# A nanobody against a type 1 glutamine amidotransferase

The starting design was a nanobody that lay with all three CDR loops against the strands and neighbouring loops of a type 1 glutamine amidotransferase from *Polycladospora coralii*.

Target: MSKPLRIHYVQHVPFEGLGAIEHWAHAYQHRLSSTPMYETVHHFPNIADIDWLIVMGGPMGVSDDAVYPWLKAEKDFIRKAIDADKKVLGICLGSQLIADVLGAKVYRGEEKEIGWFPIIQTQEAIQDPIFKGLPTEMNVFHWHGDVAEVPTNAVCLATSPGCPNQIFRYGEHVWGLQFHFEMTEKTIQALIKNCAQDLAEPGRFMMNAIEIQHQAKNNLLDNQKWLYHLLHQMAIRS

Starting design: QVQLVESGGGLVQVGGSLRLSCVVSGSVSIIPIMGWYRQAPGKRREMVADILISGRTFYAGSVKGRFTISRDNAKKTSYLQMNNVKPEDTGVYYCRLISRSIYWGQGTQVTVSS

Here is the predicted structure of the unmutated complex.
Amino acid sequence: MSKPLRIHYVQHVPFEGLGAIEHWAHAYQHRLSSTPMYETVHHFPNIADIDWLIVMGGPMGVSDDAVYPWLKAEKDFIRKAIDADKKVLGICLGSQLIADVLGAKVYRGEEKEIGWFPIIQTQEAIQDPIFKGLPTEMNVFHWHGDVAEVPTNAVCLATSPGCPNQIFRYGEHVWGLQFHFEMTEKTIQALIKNCAQDLAEPGRFMMNAIEIQHQAKNNLLDNQKWLYHLLHQMAIRS
Amino acid sequence: QVQLVESGGGLVQVGGSLRLSCVVSGSVSIIPIMGWYRQAPGKRREMVADILISGRTFYAGSVKGRFTISRDNAKKTSYLQMNNVKPEDTGVYYCRLISRSIYWGQGTQVTVSS
Repeated sequence: MSKPLRIHYVQHVPFEGLGAIEHWAHAYQHRLSSTPMYETVHHFPNIADIDWLIVMGGPMGVSDDAVYPWLKAEKDFIRKAIDADKKVLGICLGSQLIADVLGAKVYRGEEKEIGWFPIIQTQEAIQDPIFKGLPTEMNVFHWHGDVAEVPTNAVCLATSPGCPNQIFRYGEHVWGLQFHFEMTEKTIQALIKNCAQDLAEPGRFMMNAIEIQHQAKNNLLDNQKWLYHLLHQMAIRS
Repeated sequence: QVQLVESGGGLVQVGGSLRLSCVVSGSVSIIPIMGWYRQAPGKRREMVADILISGRTFYAGSVKGRFTISRDNAKKTSYLQMNNVKPEDTGVYYCRLISRSIYWGQGTQVTVSS
């Protein structure tokens, strides 16, 4: 078992928390702290006091600083964590925020992805020991319309027909996942409840709420196993 | 140093068939996703079909049931079989692949005439 880590997470809305990541962190006795951006006062810890920054998803756009001024402080905190060579993981909006901080463009993709659809490992991922034992094609949960370019000097590790940059890694310790490995049945239900308007548009990578919940029964256990593998590998990486 | 070479475009009569090919060469050994896009005059480039390395396929609604995408992984080649073509299928067809980056071919013209 790796040594316990001090994991700090940034959460943008009440219904997009750590999900399955929280269960994994408790199982390995990692210490959790958070900055809930949906509260009126935002406190970020000193970078020296954390080992791993996790940035969760949310409905905001990366460039919504005029509407959400706290995005500027959040981006600055992410940059400081990266510059201090801390572990950094972004999920959905969090991955886009990391990409933006690294100078990559974030833009509206040609096609939304909402529901259970495949991502495929690139050649770089197949050669990466972290991905050993993971399937080259994984059916994962998506809920996004914006996409990020792969940052300069980062490596693309997974792709999908609707989003070329599903997983990127910058250096040894910075990771972005455009999809949602962290979901549980409860968090999916909450996302459907709070973001139902996103399901109104037709598209080849769109599922309705009933289909999403049916497919969750088929996919969640494998996704949690794959998530825990990646989190463990990221945690032990020096 | 990745090159995509399309072939098989040309003139085809309404209701006819045409087969497009895209050969990938250069420093890429694994191609997770291959696909075809098209652009009609004055319109945006649109997806036609994608095929994953596993063989799983995705189609635009406008071509489903008429077009078939396939791939030969050993030859690093994708094929688009276009059957029962319609005037609205006219356009420049681009091969696309996703590996380290997105790569595009130069395009091949398909013209459907009555």

Numbering runs sequentially along each chain, without an antibody scheme; here, residues numbered above 110 are the target's and the rest are the binder's. CDR1 rested on target Ile120, Gln123 and Thr159. CDR2 covered Pro118 and Pro161 and formed a salt bridge with Arg204, while CDR3 reached Glu124 and Pro164. All structures and binding outcomes were computed, not measured.

## The flanks of CDR2 and CDR3

Relative to the starting design, Arg56Ile weakened the predicted interaction. Binder Arg56 had packed against target Pro118, and the mutant could not be placed reliably. A short, branched hydrocarbon may have been a poor substitute for a long, charged side chain near target Glu137.

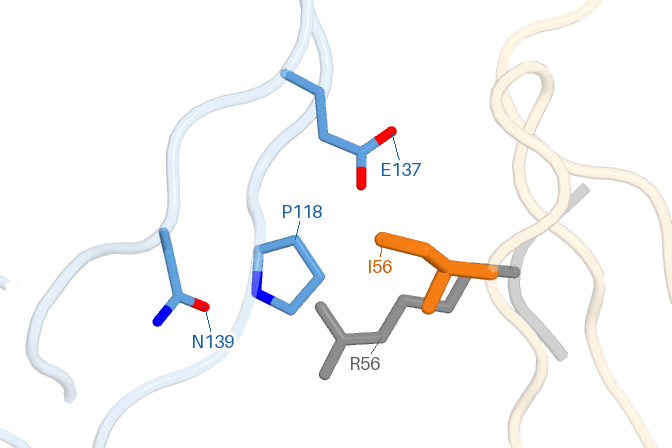
Arg56Ile beside target Pro118, Glu137 and Asn139, with the old side chain gray, the new one orange and target residues blue. Dashes in these pictures mark polar contacts in a single prediction; the description keeps to bonds found in a majority of the models.

The model suggested that Arg100Ser enhanced recognition, making this mutant the current lead. Arginine had formed a salt bridge with target Glu124, whereas serine only grazed Thr122, Glu124 and Cys156. The contacts did not explain the gain, although an exposed salt bridge often barely repays the cost of immobilizing a flexible side chain.

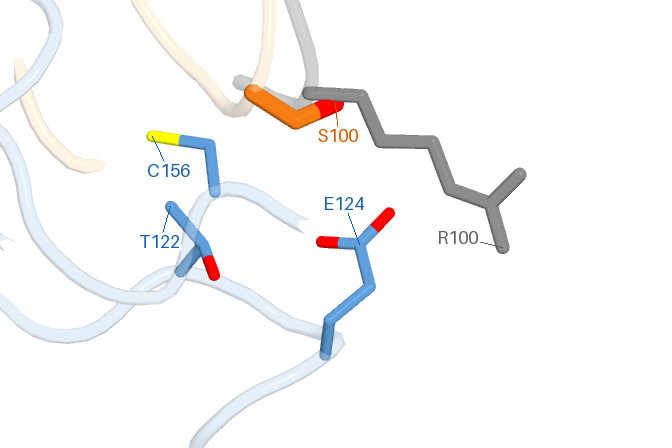
Arg100Ser with target Thr122, Glu124 and Cys156.

Predicted affinity following Arg56Leu/Phe58Tyr was far lower. Both original residues had touched target Pro118, and Phe58 had also contacted Pro161, Arg204 and Phe205. No dependable pose emerged. Losing the arginine may again have hurt, but the tyrosine's effect could not be separated.

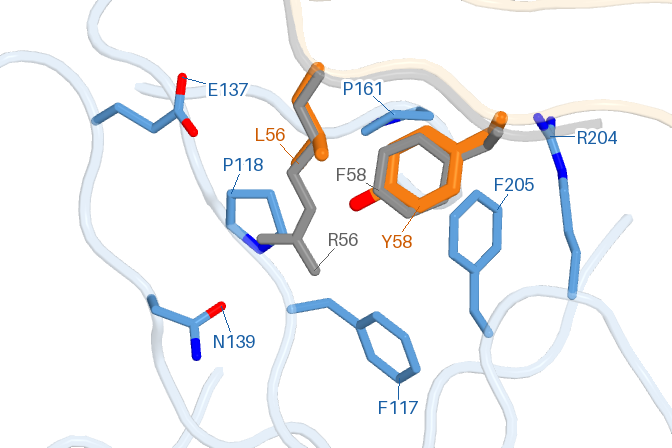
Arg56Leu/Phe58Tyr near target Pro118, Glu137, Pro161, Arg204 and Phe205.

## The surface around target Pro161

Ile33Val/Ile102Val, when placed in the current lead, shifted modelled binding favorably, and both substitutions were kept. Ile33 had touched target Ile120, Thr159, Ser160 and Pro161; valine retained only Pro161. Position 102 stayed against Pro164. Trimming may have eased crowding, though neither substitution could be credited alone.

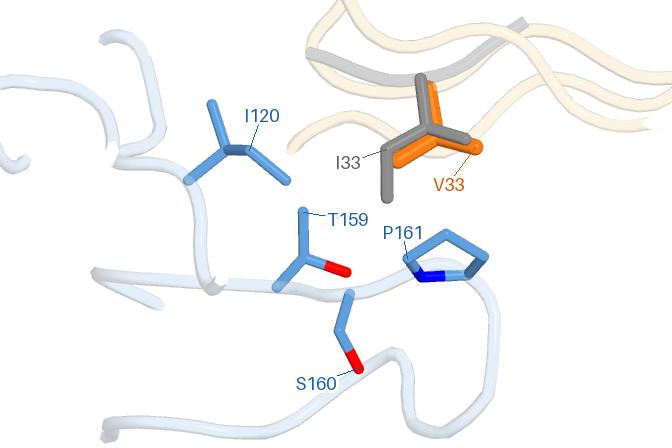
Ile33Val with target Ile120, Thr159, Ser160 and Pro161.

With Leu52Glu/Ile53Tyr, predicted binding went down. Leu52 had covered target Pro118, Ile120 and Pro161. Glutamate kept only Pro161 and paired with Arg204, while Tyr53 packed on Ile120 and hydrogen-bonded to Glu137. The pose shifted, and binder Ile30, Met47 and Asp50 each lost a contact. The new polar interactions apparently did not make up for disturbing a hydrophobic patch.

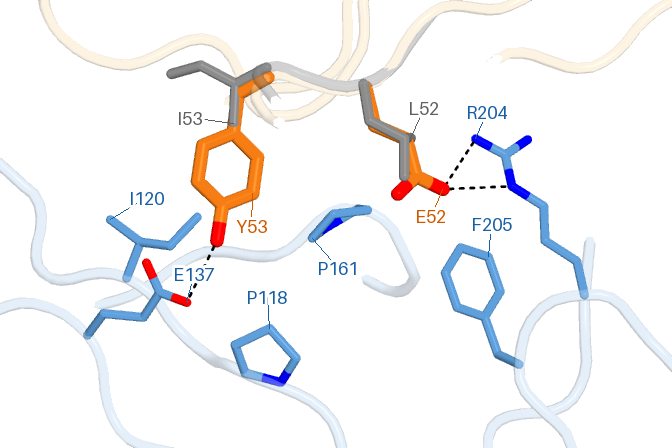
Leu52Glu/Ile53Tyr near target Pro118, Ile120, Glu137, Pro161 and Arg204, with the old binder laid onto the new pose.

Relative to the current lead, Ile98Asn strengthened the predicted interaction and was carried forward. Isoleucine had simply rested against target Thr159 and Pro164. Asparagine still packed on Thr159 but also hydrogen-bonded to it and to the Ser160 backbone. Its small amide probably satisfied polar groups that a hydrocarbon could only cover.

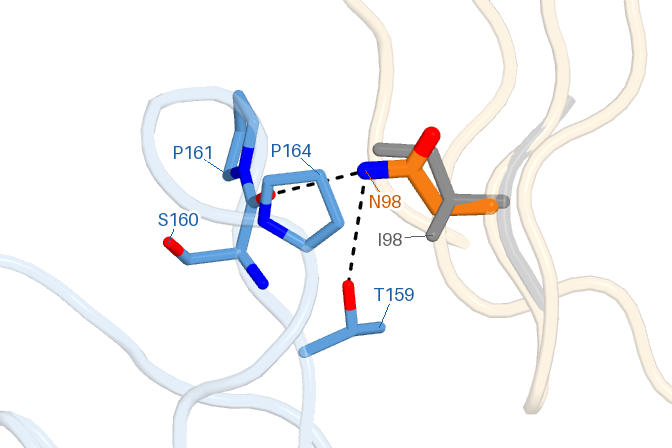
Ile98Asn with target Thr159, Ser160, Pro161 and Pro164.

The model suggested that Phe58Ile/Tyr59Gly hindered recognition. Ile58 kept target Pro161 and Phe205 but lost Pro118 and Arg204, including a backbone hydrogen bond to the latter. Tyr59 had only brushed Arg204, and glycine made no lasting contact. Binder Arg96 also lost its hydrogen bond to the Pro161 backbone. Reduced coverage, a more flexible chain, or both could have been responsible.

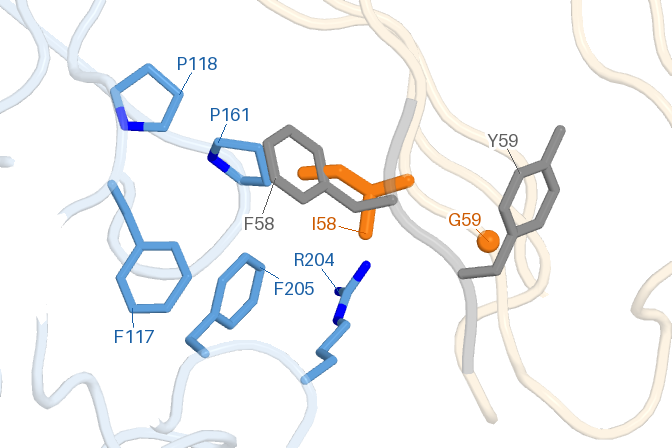
Phe58Ile/Tyr59Gly near target Pro118, Pro161, Arg204 and Phe205.

Computed affinity after Asn98Val was much lower. Valine packed against target Thr159 and Pro164, as isoleucine once had, and both of asparagine's hydrogen bonds disappeared. This single substitution supported the inference that polar pairing mattered here.

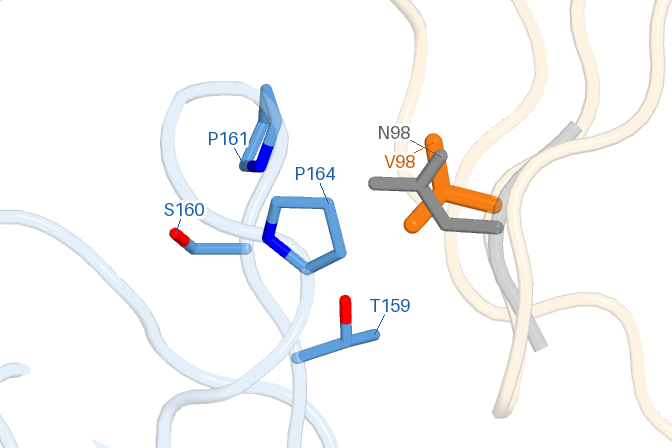
Asn98Val with target Thr159, Ser160, Pro161 and Pro164.

Introducing Asp50Gly/Phe58Arg shifted modelled binding very unfavorably. The pair removed the salt bridge from Asp50 to target Arg204 and the aromatic ring that had spanned Pro118, Pro161 and Phe205. The mutant's placement was uncertain, but losing a negative charge while adding a positive one near Arg204 was plausibly costly.

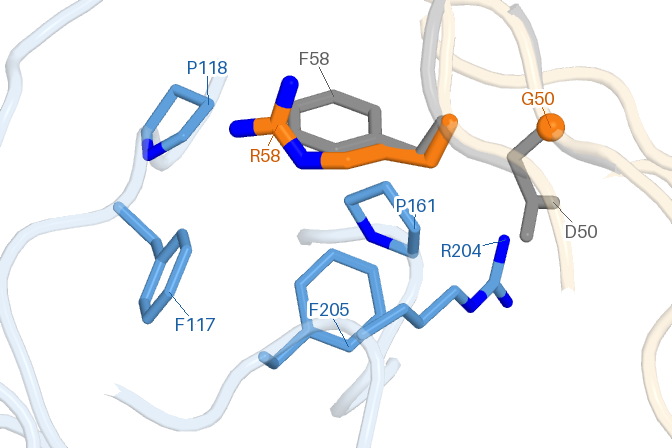
Asp50Gly/Phe58Arg near target Pro118, Pro161, Arg204 and Phe205, with the mutant laid onto the earlier design's pose.

## CDR1, CDR3 and the adjoining CDR2 contacts

For Ile30Phe/Val102Gln, predicted binding stayed about level, and the current lead was retained. Phenylalanine extended position 30's reach from target Gln123 to Thr122 and Ile126, while Gln102 touched Pro164 as valine had. Either both changes mattered little or they offset each other.

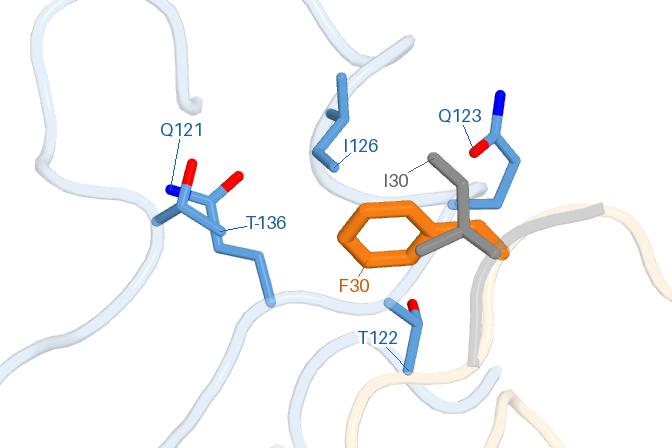
Ile30Phe with target Thr122, Gln123 and Ile126.

Compared with the current lead, Asn98Trp/Val102Ile made the predicted interaction far weaker. Tryptophan lay against target Pro161 and Pro164 without asparagine's hydrogen bonds, and Ile102 remained on Pro164. Binder Arg96 exchanged its bond to the Pro161 backbone for a salt bridge with the target's Glu110. Since earlier designs had accommodated Ile102, tryptophan was the likelier cause.

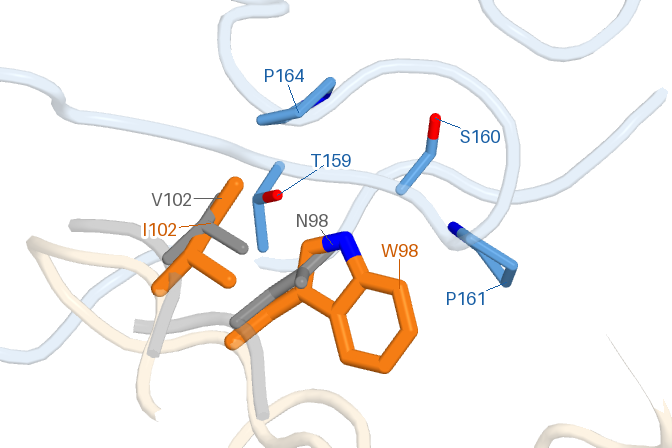
Asn98Trp/Val102Ile near target Thr159, Ser160, Pro161 and Pro164.

The model indicated that Phe58Met/Ser100Asp impaired recognition. Methionine preserved packing on target Pro118, Pro161 and Phe205 but lost Arg204, and binder Arg56 left Pro118. Ser100 had by then formed a hydrogen bond to target Glu124; aspartate lost it and brought a like charge nearby. Either substitution could have contributed.

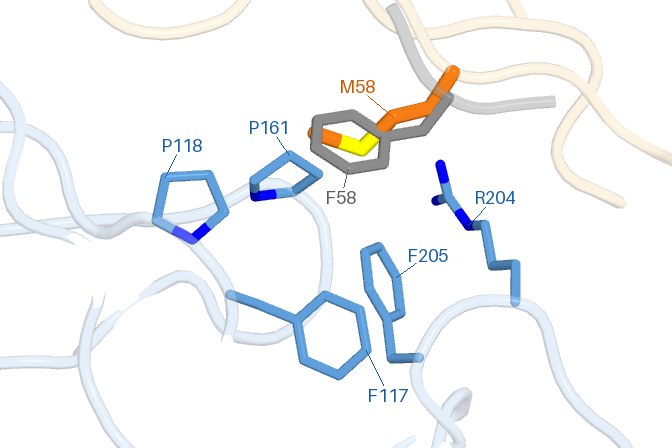
Phe58Met with target Pro118, Pro161, Arg204 and Phe205.

Expected affinity following Val33Pro fell sharply. Valine had packed against target Ser160 and Pro161, and the mutant yielded no trustworthy pose. Proline lacks a backbone NH and restricts the chain's geometry, so placing it directly after binder Pro32 may have distorted CDR1.

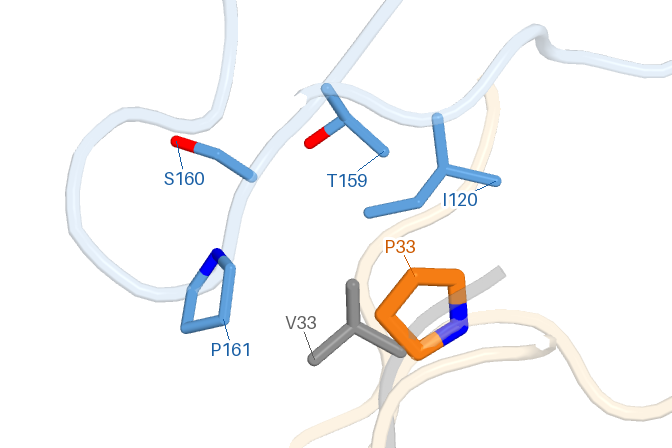
Val33Pro near target Ile120, Thr159, Ser160 and Pro161, with the mutant laid onto the earlier design's pose.

Ile30Tyr/Ser101Arg shifted predicted binding favorably, and this mutant became the current lead. Like phenylalanine, tyrosine packed against target Thr122, Gln123 and Ile126, but it also hydrogen-bonded to the Gln121 backbone. Position 101 had no persistent target contact before or after. Tyrosine was therefore the more plausible source of the gain, although it was not tested alone.

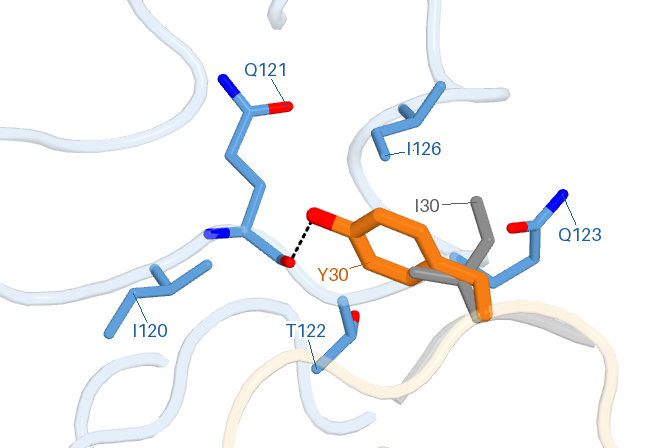
Ile30Tyr with target Gln121, Thr122, Gln123 and Ile126.

With Tyr30His/Val33Ile, modelled binding stayed essentially put, and neither substitution was adopted. Histidine reproduced tyrosine's packing and its hydrogen bond to target Gln121, suggesting that either polar ring could serve. Ile33 regained Ile120, Thr159 and Ser160, with no net benefit for the pair.

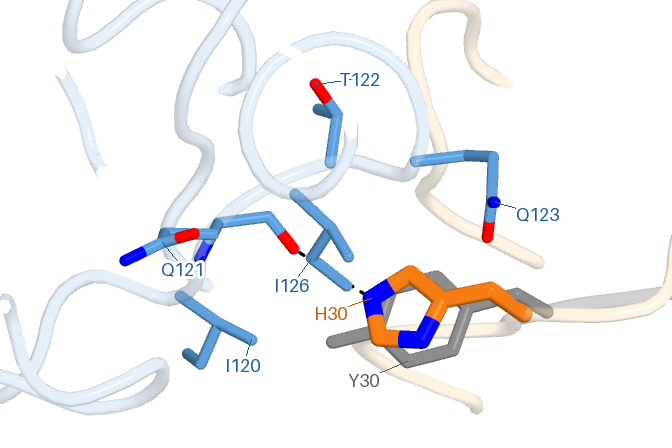
Tyr30His with target Gln121, Thr122, Gln123 and Ile126.

## What this target wants from a binder

The best design carried Ile30Tyr/Ile33Val/Ile98Asn/Arg100Ser/Ser101Arg/Ile102Val. It was predicted to bind far better than the starting design, with a confidently modelled interface.

Final design: QVQLVESGGGLVQVGGSLRLSCVVSGSVSYIPVMGWYRQAPGKRREMVADILISGRTFYAGSVKGRFTISRDNAKKTSYLQMNNVKPEDTGVYYCRLNSSRVYWGQGTQVTVSS

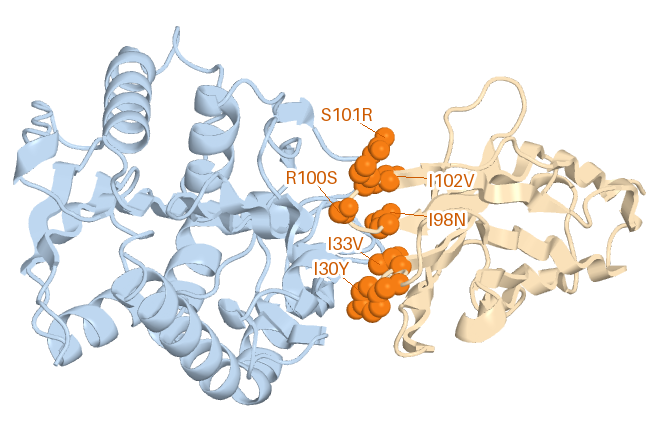
The final complex, with the target pale blue, the binder pale orange and side chains that differ from the start as orange spheres.

The predictions favored hydrophobic coverage of target Pro118, Ile120 and Pro161 by binder Pro32, Val33, Leu52 and Phe58. Around this core, they favored keeping Asp50 opposite Arg204, and Ser54 and Arg56 beside Glu137. The evidence for positions 50, 52 and 58 came only from paired substitutions, and Pro32 and Ser54 were never varied.

The clearest preference was for asparagine at 98, hydrogen-bonding to target Thr159 and the Ser160 backbone. Serine was favored over arginine at 100 and, less certainly, a ring at 30 able to hydrogen-bond to the Gln121 backbone. Position 102 appeared tolerant.

The predictions argued against proline at 33, aliphatic residues at 56 and hydrophobic residues at 98. More tentatively, they discouraged a charge at 52, an acid at 100 and replacing Asp50 or Phe58.